# Nanobody mutations at the surface of an NTF2 family protein

The target is a nuclear transport factor 2 (NTF2) family protein from Hyphomicrobiales.

Target sequence: MPSDPVWTLERSFWLEGASFYDAHLHAGAVMIFPHMGTLDRISIIESLAAASRWTEVEMEERHTAAADHTIVLTYLAVAHRDTDPPYRAFCSSTYVRTGDDWMMLAHQQTPQD

Starting nanobody, numbered sequentially along the chain: QVQLVESGGGLVQAGGSLRLSCAASESISSFLNIGWFRQAPGPEREFVATISMVNGNTYYRNSVKGRFTISRDNAKNTVYLQMNNMKPEDTAVYYCAASQRFEAYSVESYDYWGQGTQVTVSS

Computed backbone of the complex, before any changes:
Amino acid sequence: MPSDPVWTLERSFWLEGASFYDAHLHAGAVMIFPHMGTLDRISIIESLAAASRWTEVEMEERHTAAADHTIVLTYLAVAHRDTDPPYRAFCSSTYVRTGDDWMMLAHQQTPQD
Amino acid sequence: QVQLVESGGGLVQAGGSLRLSCAASESISSFLNIGWFRQAPGPEREFVATISMVNGNTYYRNSVKGRFTISRDNAKNTVYLQMNNMKPEDTAVYYCAASQRFEAYSVESYDYWGQGTQVTVSS
Repeated sequence: MPSDPVWTLERSFWLEGASFYDAHLHAGAVMIFPHMGTLDRISIIESLAAASRWTEVEMEERHTAAADHTIVLTYLAVAHRDTDPPYRAFCSSTYVRTGDDWMMLAHQQTPQD
Repeated sequence: QVQLVESGGGLVQAGGSLRLSCAASESISSFLNIGWFRQAPGPEREFVATISMVNGNTYYRNSVKGRFTISRDNAKNTVYLQMNNMKPEDTAVYYCAASQRFEAYSVESYDYWGQGTQVTVSS
């Protein structure tokens, strides 16, 4: 995909840590991860202190849906770390416009297996 | 260097119970997920149960739901697996594993592993 601002943010949510999340998660953000259920913004950012991030991610089968101040991304994530087989998941992310910025409001992963 | 040490394995008759412990060398809050895997004769370790260190949510392999319970004691840096109504097919080496990933779905998501403890269920 060309350098769409929200797709650049989406990639960074896979690769970056707490400072990025703090700057780009909406105040009411929720994320759903396999076997963990729903995490709120505070839990997400606190957990990043212990988290290892992915070193690379491809986002395949990209789709974008838009309404007024909202963009929804869907894609197949293929996330890598150096020596392991990639993690593959169908994902959705919802961004809302907040001032001049896009902030992530929701994210969900469904492992392809 | 993180160390995970399993204990509590042994021989049990079918229908019996065992409790496994996984002691961590540092705070279990240093991880996002801790789980139990098992390996019967054969090449693959299979998922048994996981507990989130973030919110306490648990997830179980279907064949152990209702029989096994995973729990934690943060003060003792220990995760437990209570195994009730055990069956011969539960016979395996049981491994404790820990992950620093939100996406702790499969064996490949777990970075730290214990040495394993043998559980044998006699018929």

All structures and binding effects described here were computed, not measured.

## CDR3 and the target's aromatic residues

The first design mutated binder Arg101 to Phe and Tyr105 to Thr. The arginine had rested against target Trp54 and Arg81, the tyrosine against His35 and Pro111. Predicted binding was improved, and this became the reference on which later mutations were made. Phe101 kept both partners and added target Ser52, while Thr105 only grazed His35. Removing a positive charge beside Arg81 probably helped, although neither mutation was tried alone.

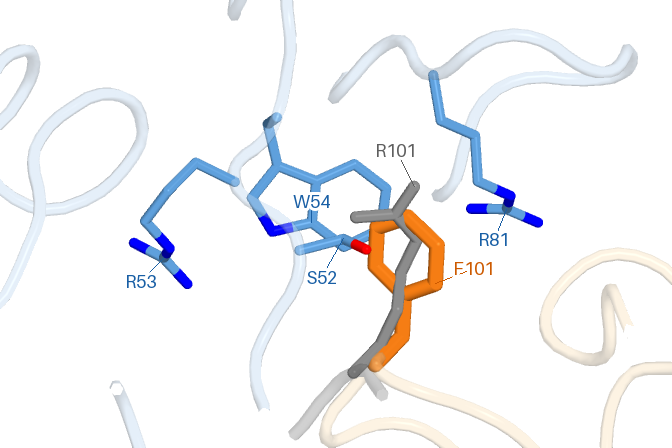
Arg101 to Phe beside target Trp54 and Arg81, with the old side chain gray, the new one orange and target residues blue. Dashes in these pictures mark polar contacts in a single prediction; a bond that most other predictions lack is treated as absent in the text.

Next, binder Phe101, against target Ser52, Trp54 and Arg81, went to Glu, and Glu103, against target Tyr87, went to Tyr. Predicted binding was greatly reduced. No reliable binding arrangement emerged, so the contacts offered no explanation.

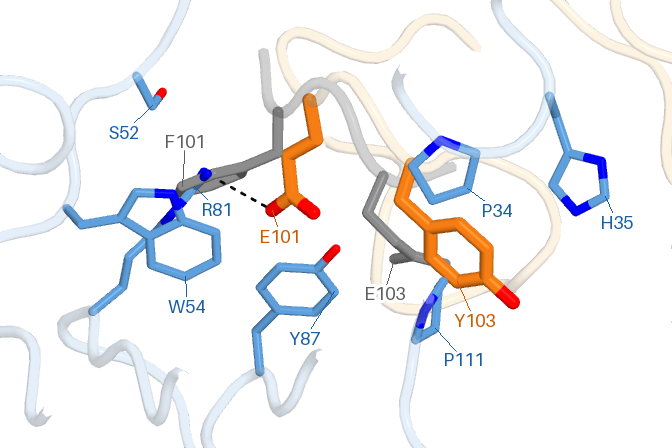
Phe101 to Glu and Glu103 to Tyr, with target Trp54, Arg81 and Tyr87.

## Around target Met36 and Arg81

Binder Ser52, in CDR2 against target Met36, was mutated to Ala, and Ser109, at the fringe of target Arg81, to Asp. The pair was predicted to be advantageous and entered the reference. Both positions kept their contacts, and binder Val54 reached target Ser43. Alanine may suit the nonpolar methionine, and aspartate may benefit from the nearby positive charge.

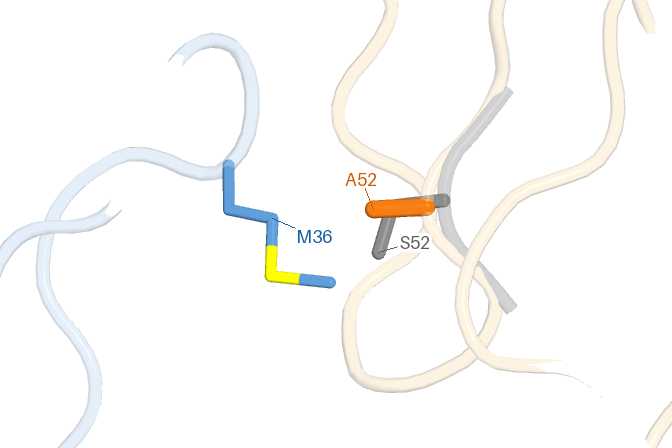
Ser52 to Ala next to target Met36.

The following design changed binder Ser30, which brushed target Ala50, to Asn, and Asn57, hydrogen-bonded to the backbone of target Met36, to Tyr. Predicted binding was essentially unchanged, and the reference stayed. Asn30 remained peripheral. Tyr57 lay along target His35, Met36 and Gly37, perhaps replacing the lost bond with broader packing.

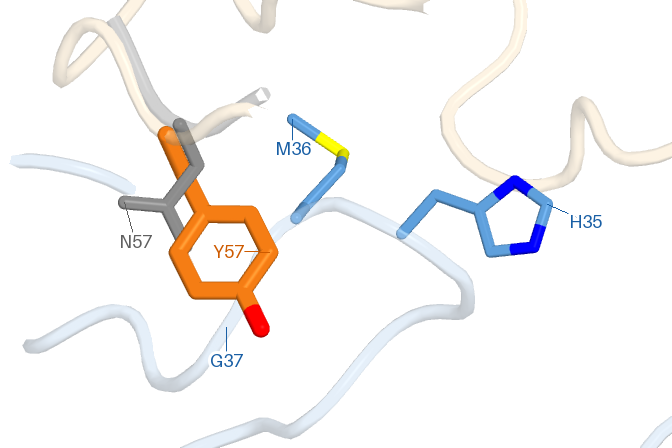
Asn57 to Tyr along target His35, Met36 and Gly37.

Binder Val54, touching target Leu39 and Ser43, then became Phe, while Asp109, loosely near target Arg81, became Tyr. This design scored below the reference. Phe54 found no new partners. Tyr109 met target Trp54 and Tyr87 and bonded to the backbone of Pro85 and Tyr87, but binder Glu103 and Glu108 lost contacts. The gains apparently did not repay those losses or the missing negative charge.

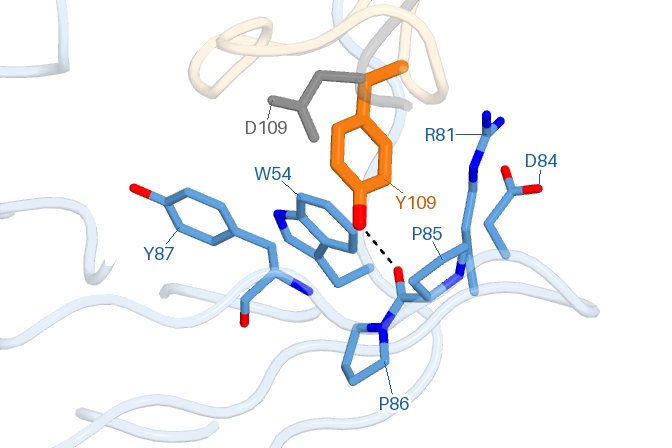
Asp109 to Tyr near target Trp54, Arg81, Pro85 and Tyr87.

## The hydrophobic patch and CDR1

Binder Ala52 to Leu was combined with Phe102 to Leu. The alanine had touched target Met36, and the phenylalanine had nestled among target Phe33, Met36, Leu39, Ser47 and Leu48. Together they were predicted to destabilize the complex severely. Leu102 retained only Phe33; Leu52 reached Leu39, but binder Asn55 lost its bond to the Met36 backbone. The patch was probably underfilled, and CDR2 may have been crowded.

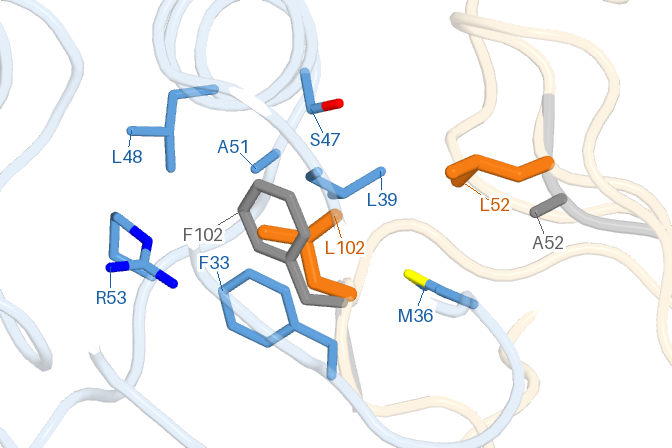
Ala52 to Leu and Phe102 to Leu around target Phe33, Met36 and Leu39.

Another design took binder Phe102 from the same patch to Ile, and Leu32, against target Met36, Ala50 and Ala51, to Asp. Predicted binding was far weaker. Neither new residue held a steady contact, and polar bonds elsewhere disappeared. A charge on a nonpolar surface and the loss of the ring were both plausible causes.

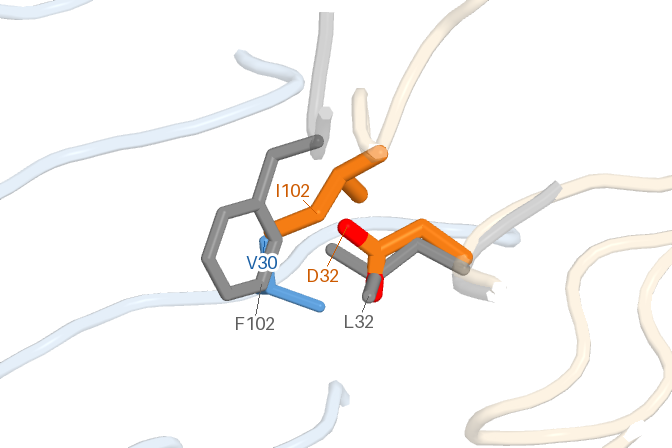
Leu32 to Asp and Phe102 to Ile near target Val30, with the old binder overlaid on the new pose.

Binder Ser30 to Asn was tried again, now with Asn33 to Leu; the old residues had only skimmed target Ala50 and Met36, respectively. Predicted binding was stronger, making this the new reference. Leu33 settled against target His35 and Met36, binder Phe47 joined it at His35, and binder Asn57 shifted its bond to the His35 backbone. Since Asn30 stayed marginal and had appeared in a neutral design, the leucine's nonpolar packing was the likelier cause.

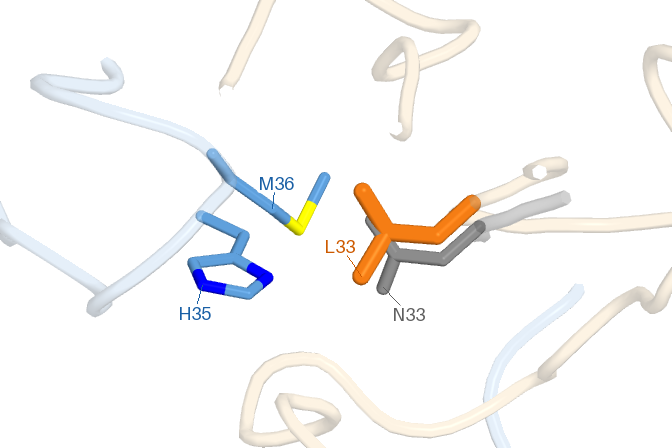
Asn33 to Leu against target His35 and Met36.

## Polar contacts along the loops

Binder Gln100, hydrogen-bonded to the backbone of target Ala50 and Ser52, was mutated to Ser, and Asp111, in a salt bridge with target Arg81, to Tyr. Both were predicted to be tolerated together, though neither was kept. Ser100 preserved the bonds. Tyr111 hydrogen-bonded to Arg81, and binder Asp109 took over the salt bridge, which may have compensated.

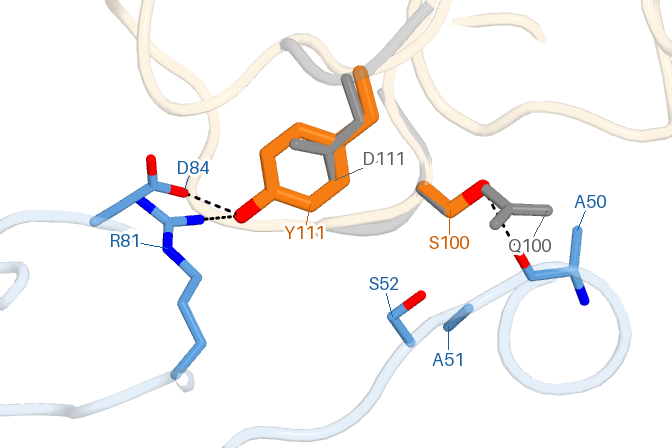
Gln100 to Ser and Asp111 to Tyr, with target Ala50, Ser52 and Arg81.

Binder Gln100, with those same bonds, next went to Asn, alongside Thr105 to Gln at target Pro34 and His35. The design scored level with the reference, which was retained. Asn100 kept the bonds, and Gln105 exchanged Pro34 for Pro111. The link to target Ser52 joined backbone to backbone, which probably made the side chain at 100 less important.

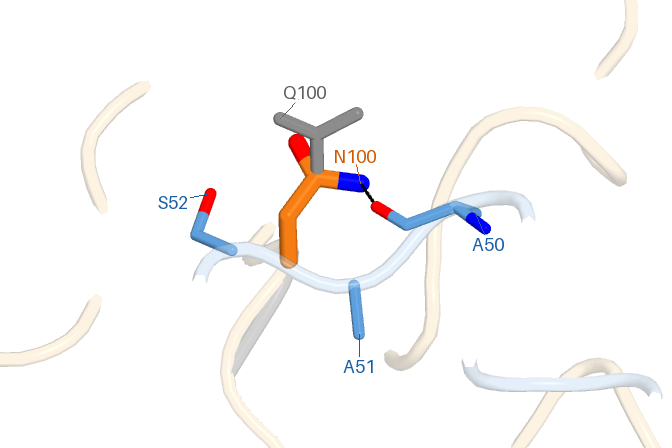
Gln100 to Asn beside target Ala50, Ala51 and Ser52.

The next mutations were binder Asn57 to Thr and Ala104 to Tyr. The asparagine had bonded to the backbone of target His35 and touched Met36; the alanine had scarcely reached His35. They were predicted to be highly damaging. Thr57 kept Met36 but lost the bond, while Tyr104 made only glancing contacts. Tyr57 had also lacked a bond without an evident penalty, so threonine's smaller surface or bulk at 104 may have mattered.

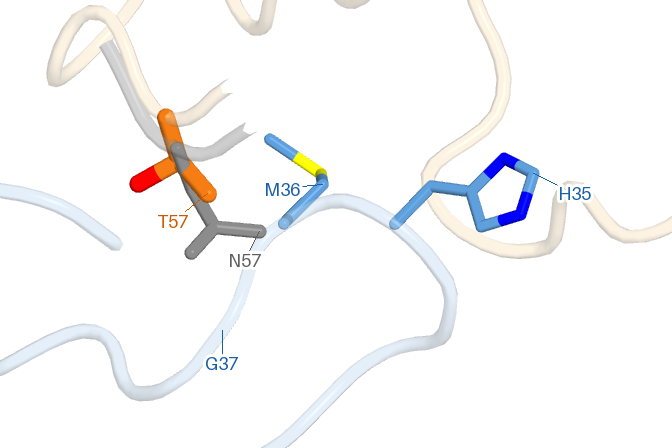
Asn57 to Thr near target His35, Met36 and Gly37.

Binder Phe31 to Trp and Asp109 to Thr altered residues lying at the margins of target Ala50 and Arg81, respectively. Predicted binding was reduced. Both replacements remained marginal, and binder Leu32 lost target Met36. As with Tyr109, removing a negative charge near Arg81 may have contributed.

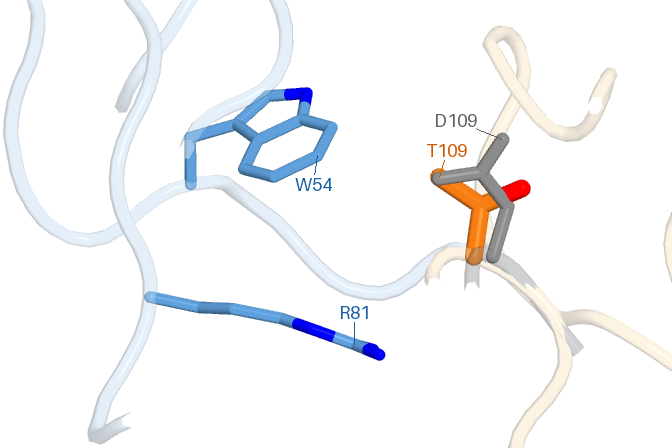
Asp109 to Thr near target Trp54 and Arg81.

## The CDR3 tip and its neighbors

Binder Phe102, in the hydrophobic patch, became Trp, and Glu103 became Tyr. The glutamate had lain among target Trp14, Trp54 and Tyr87, hydrogen-bonding to Trp54. This design scored far below the reference. Trp102 reached target Tyr21 and Ile44 but left Leu39 and Ala51, while Tyr103 moved toward Pro34, His35 and Pro111 without the bond. The larger rings probably fitted this region poorly.

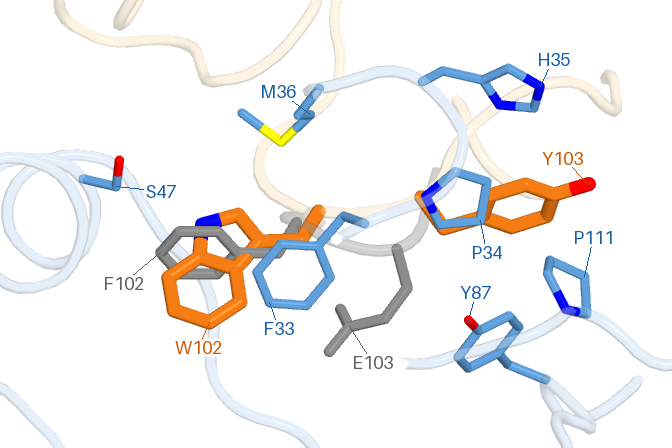
Phe102 to Trp and Glu103 to Tyr among target Phe33, His35, Met36 and Tyr87.

Binder Glu103, from that same aromatic site, was then shortened to Ser, and Asn30, just touching target Ala50, was enlarged to Tyr. Predicted binding was weaker. Tyr30 gained nothing. Ser103 bonded to target Gln109 but lost Trp14 and Trp54, suggesting that glutamate's reach mattered.

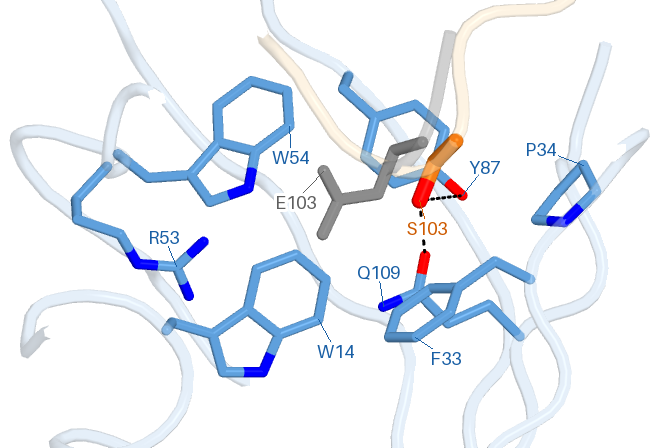
Glu103 to Ser among target Trp14, Trp54, Tyr87 and Gln109.

Binder Leu32, against target Met36, Ser47, Ala50 and Ala51, was mutated to Val, and Gln100, on the Ala50 to Ser52 stretch, to Lys. Predicted binding was about the same, so the reference stood. Val32 gave up only Ser47, and Lys100 maintained the backbone bonds. A smaller nonpolar residue apparently sufficed at 32.

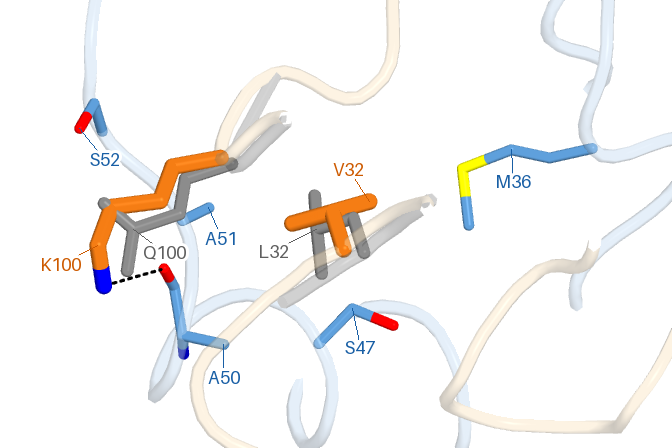
Leu32 to Val and Gln100 to Lys near target Met36 and Ser47 to Ser52.

## CDR2 at target His35 and Met36

Binder Ala52, against target Met36, and Tyr59, against target His35, both went to Asn. The pair was predicted to destabilize the complex. Each asparagine bonded to its partner's backbone, but binder Asn57 lost its hold on both target residues. The new bonds may have merely displaced existing contacts, at the cost of nonpolar surface.

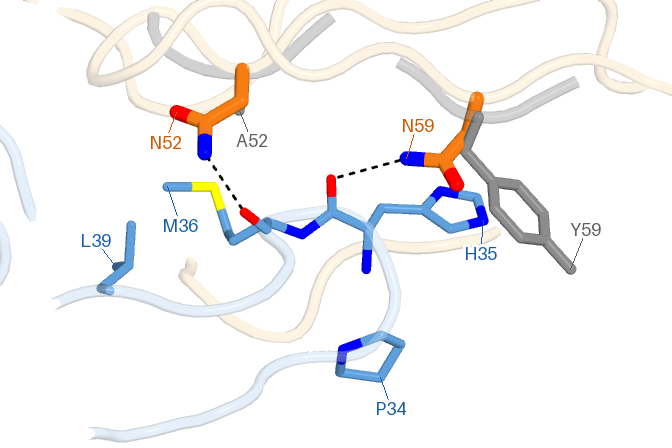
Ala52 to Asn and Tyr59 to Asn beside target His35 and Met36.

Binder Thr50, touching target His35, was changed to Arg, and Glu103, bonded to target Trp54, to Trp. Predicted binding was sharply reduced. Arg50 hydrogen-bonded to His35, but binder Leu33 and Phe47 lost contact with it. Trp103 touched target Pro34, Trp54 and Tyr87 without the bond. Crowding at His35 and the loss of glutamate could each have contributed.

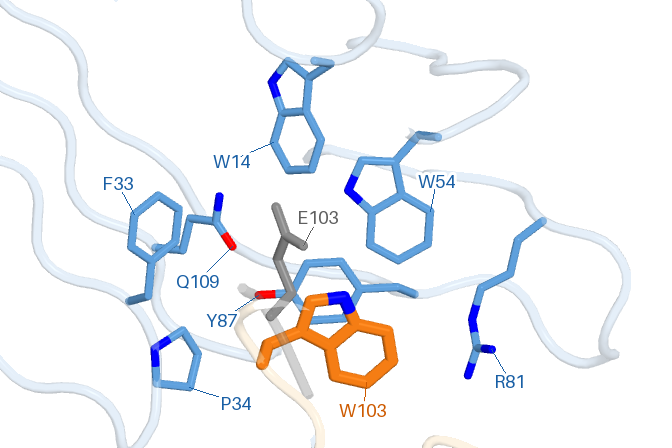
Glu103 to Trp near target Pro34, Trp54 and Tyr87.

## What the target wants from a binder

The best design carried Ser30 to Asn, Asn33 to Leu, Ser52 to Ala, Arg101 to Phe, Tyr105 to Thr and Ser109 to Asp. It scored far above the starting nanobody, with a confidently modelled interface.

Its sequence: QVQLVESGGGLVQAGGSLRLSCAASESISNFLLIGWFRQAPGPEREFVATIAMVNGNTYYRNSVKGRFTISRDNAKNTVYLQMNNMKPEDTAVYYCAASQFFEATSVEDYDYWGQGTQVTVSS

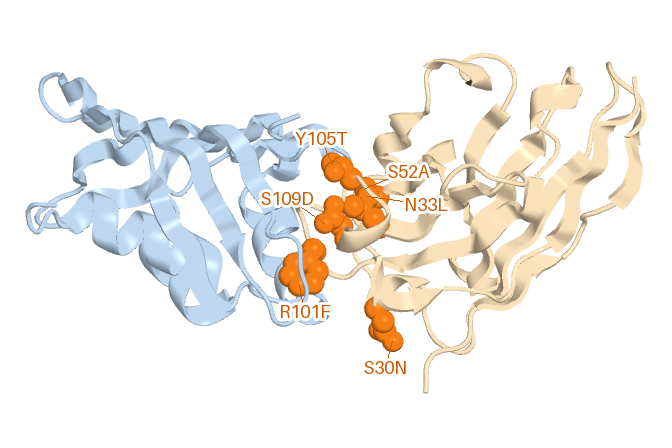
The final complex, with the target pale blue, the binder pale orange and side chains that differ from the start as orange spheres.

Because mutations came in pairs, preferences at single positions remained inferences. The predictions favored a CDR3 core with Phe101 against target Trp54 and Arg81, Phe102 in the patch formed by target Phe33, Met36, Leu39 and Leu48, and Glu103 bonded to target Trp54. Every design that replaced a member of this core scored lower.

Around target His35 and Met36, they favored nonpolar binder residues at 32 and 33, a small alanine at 52, and retention of Thr50 and Tyr59, with Asn55 and Asn57 bonding to the target backbone. Near target Arg81, they favored an acidic residue at binder position 109. Binder positions 100, 105 and 111 appeared more forgiving.

The predictions argued against charge at binder position 32, larger residues at 50 and 52, and resizing the side chains at 102 or 103. Extra hydrogen bonds or aromatic bulk brought no predicted gain when they disturbed neighboring contacts.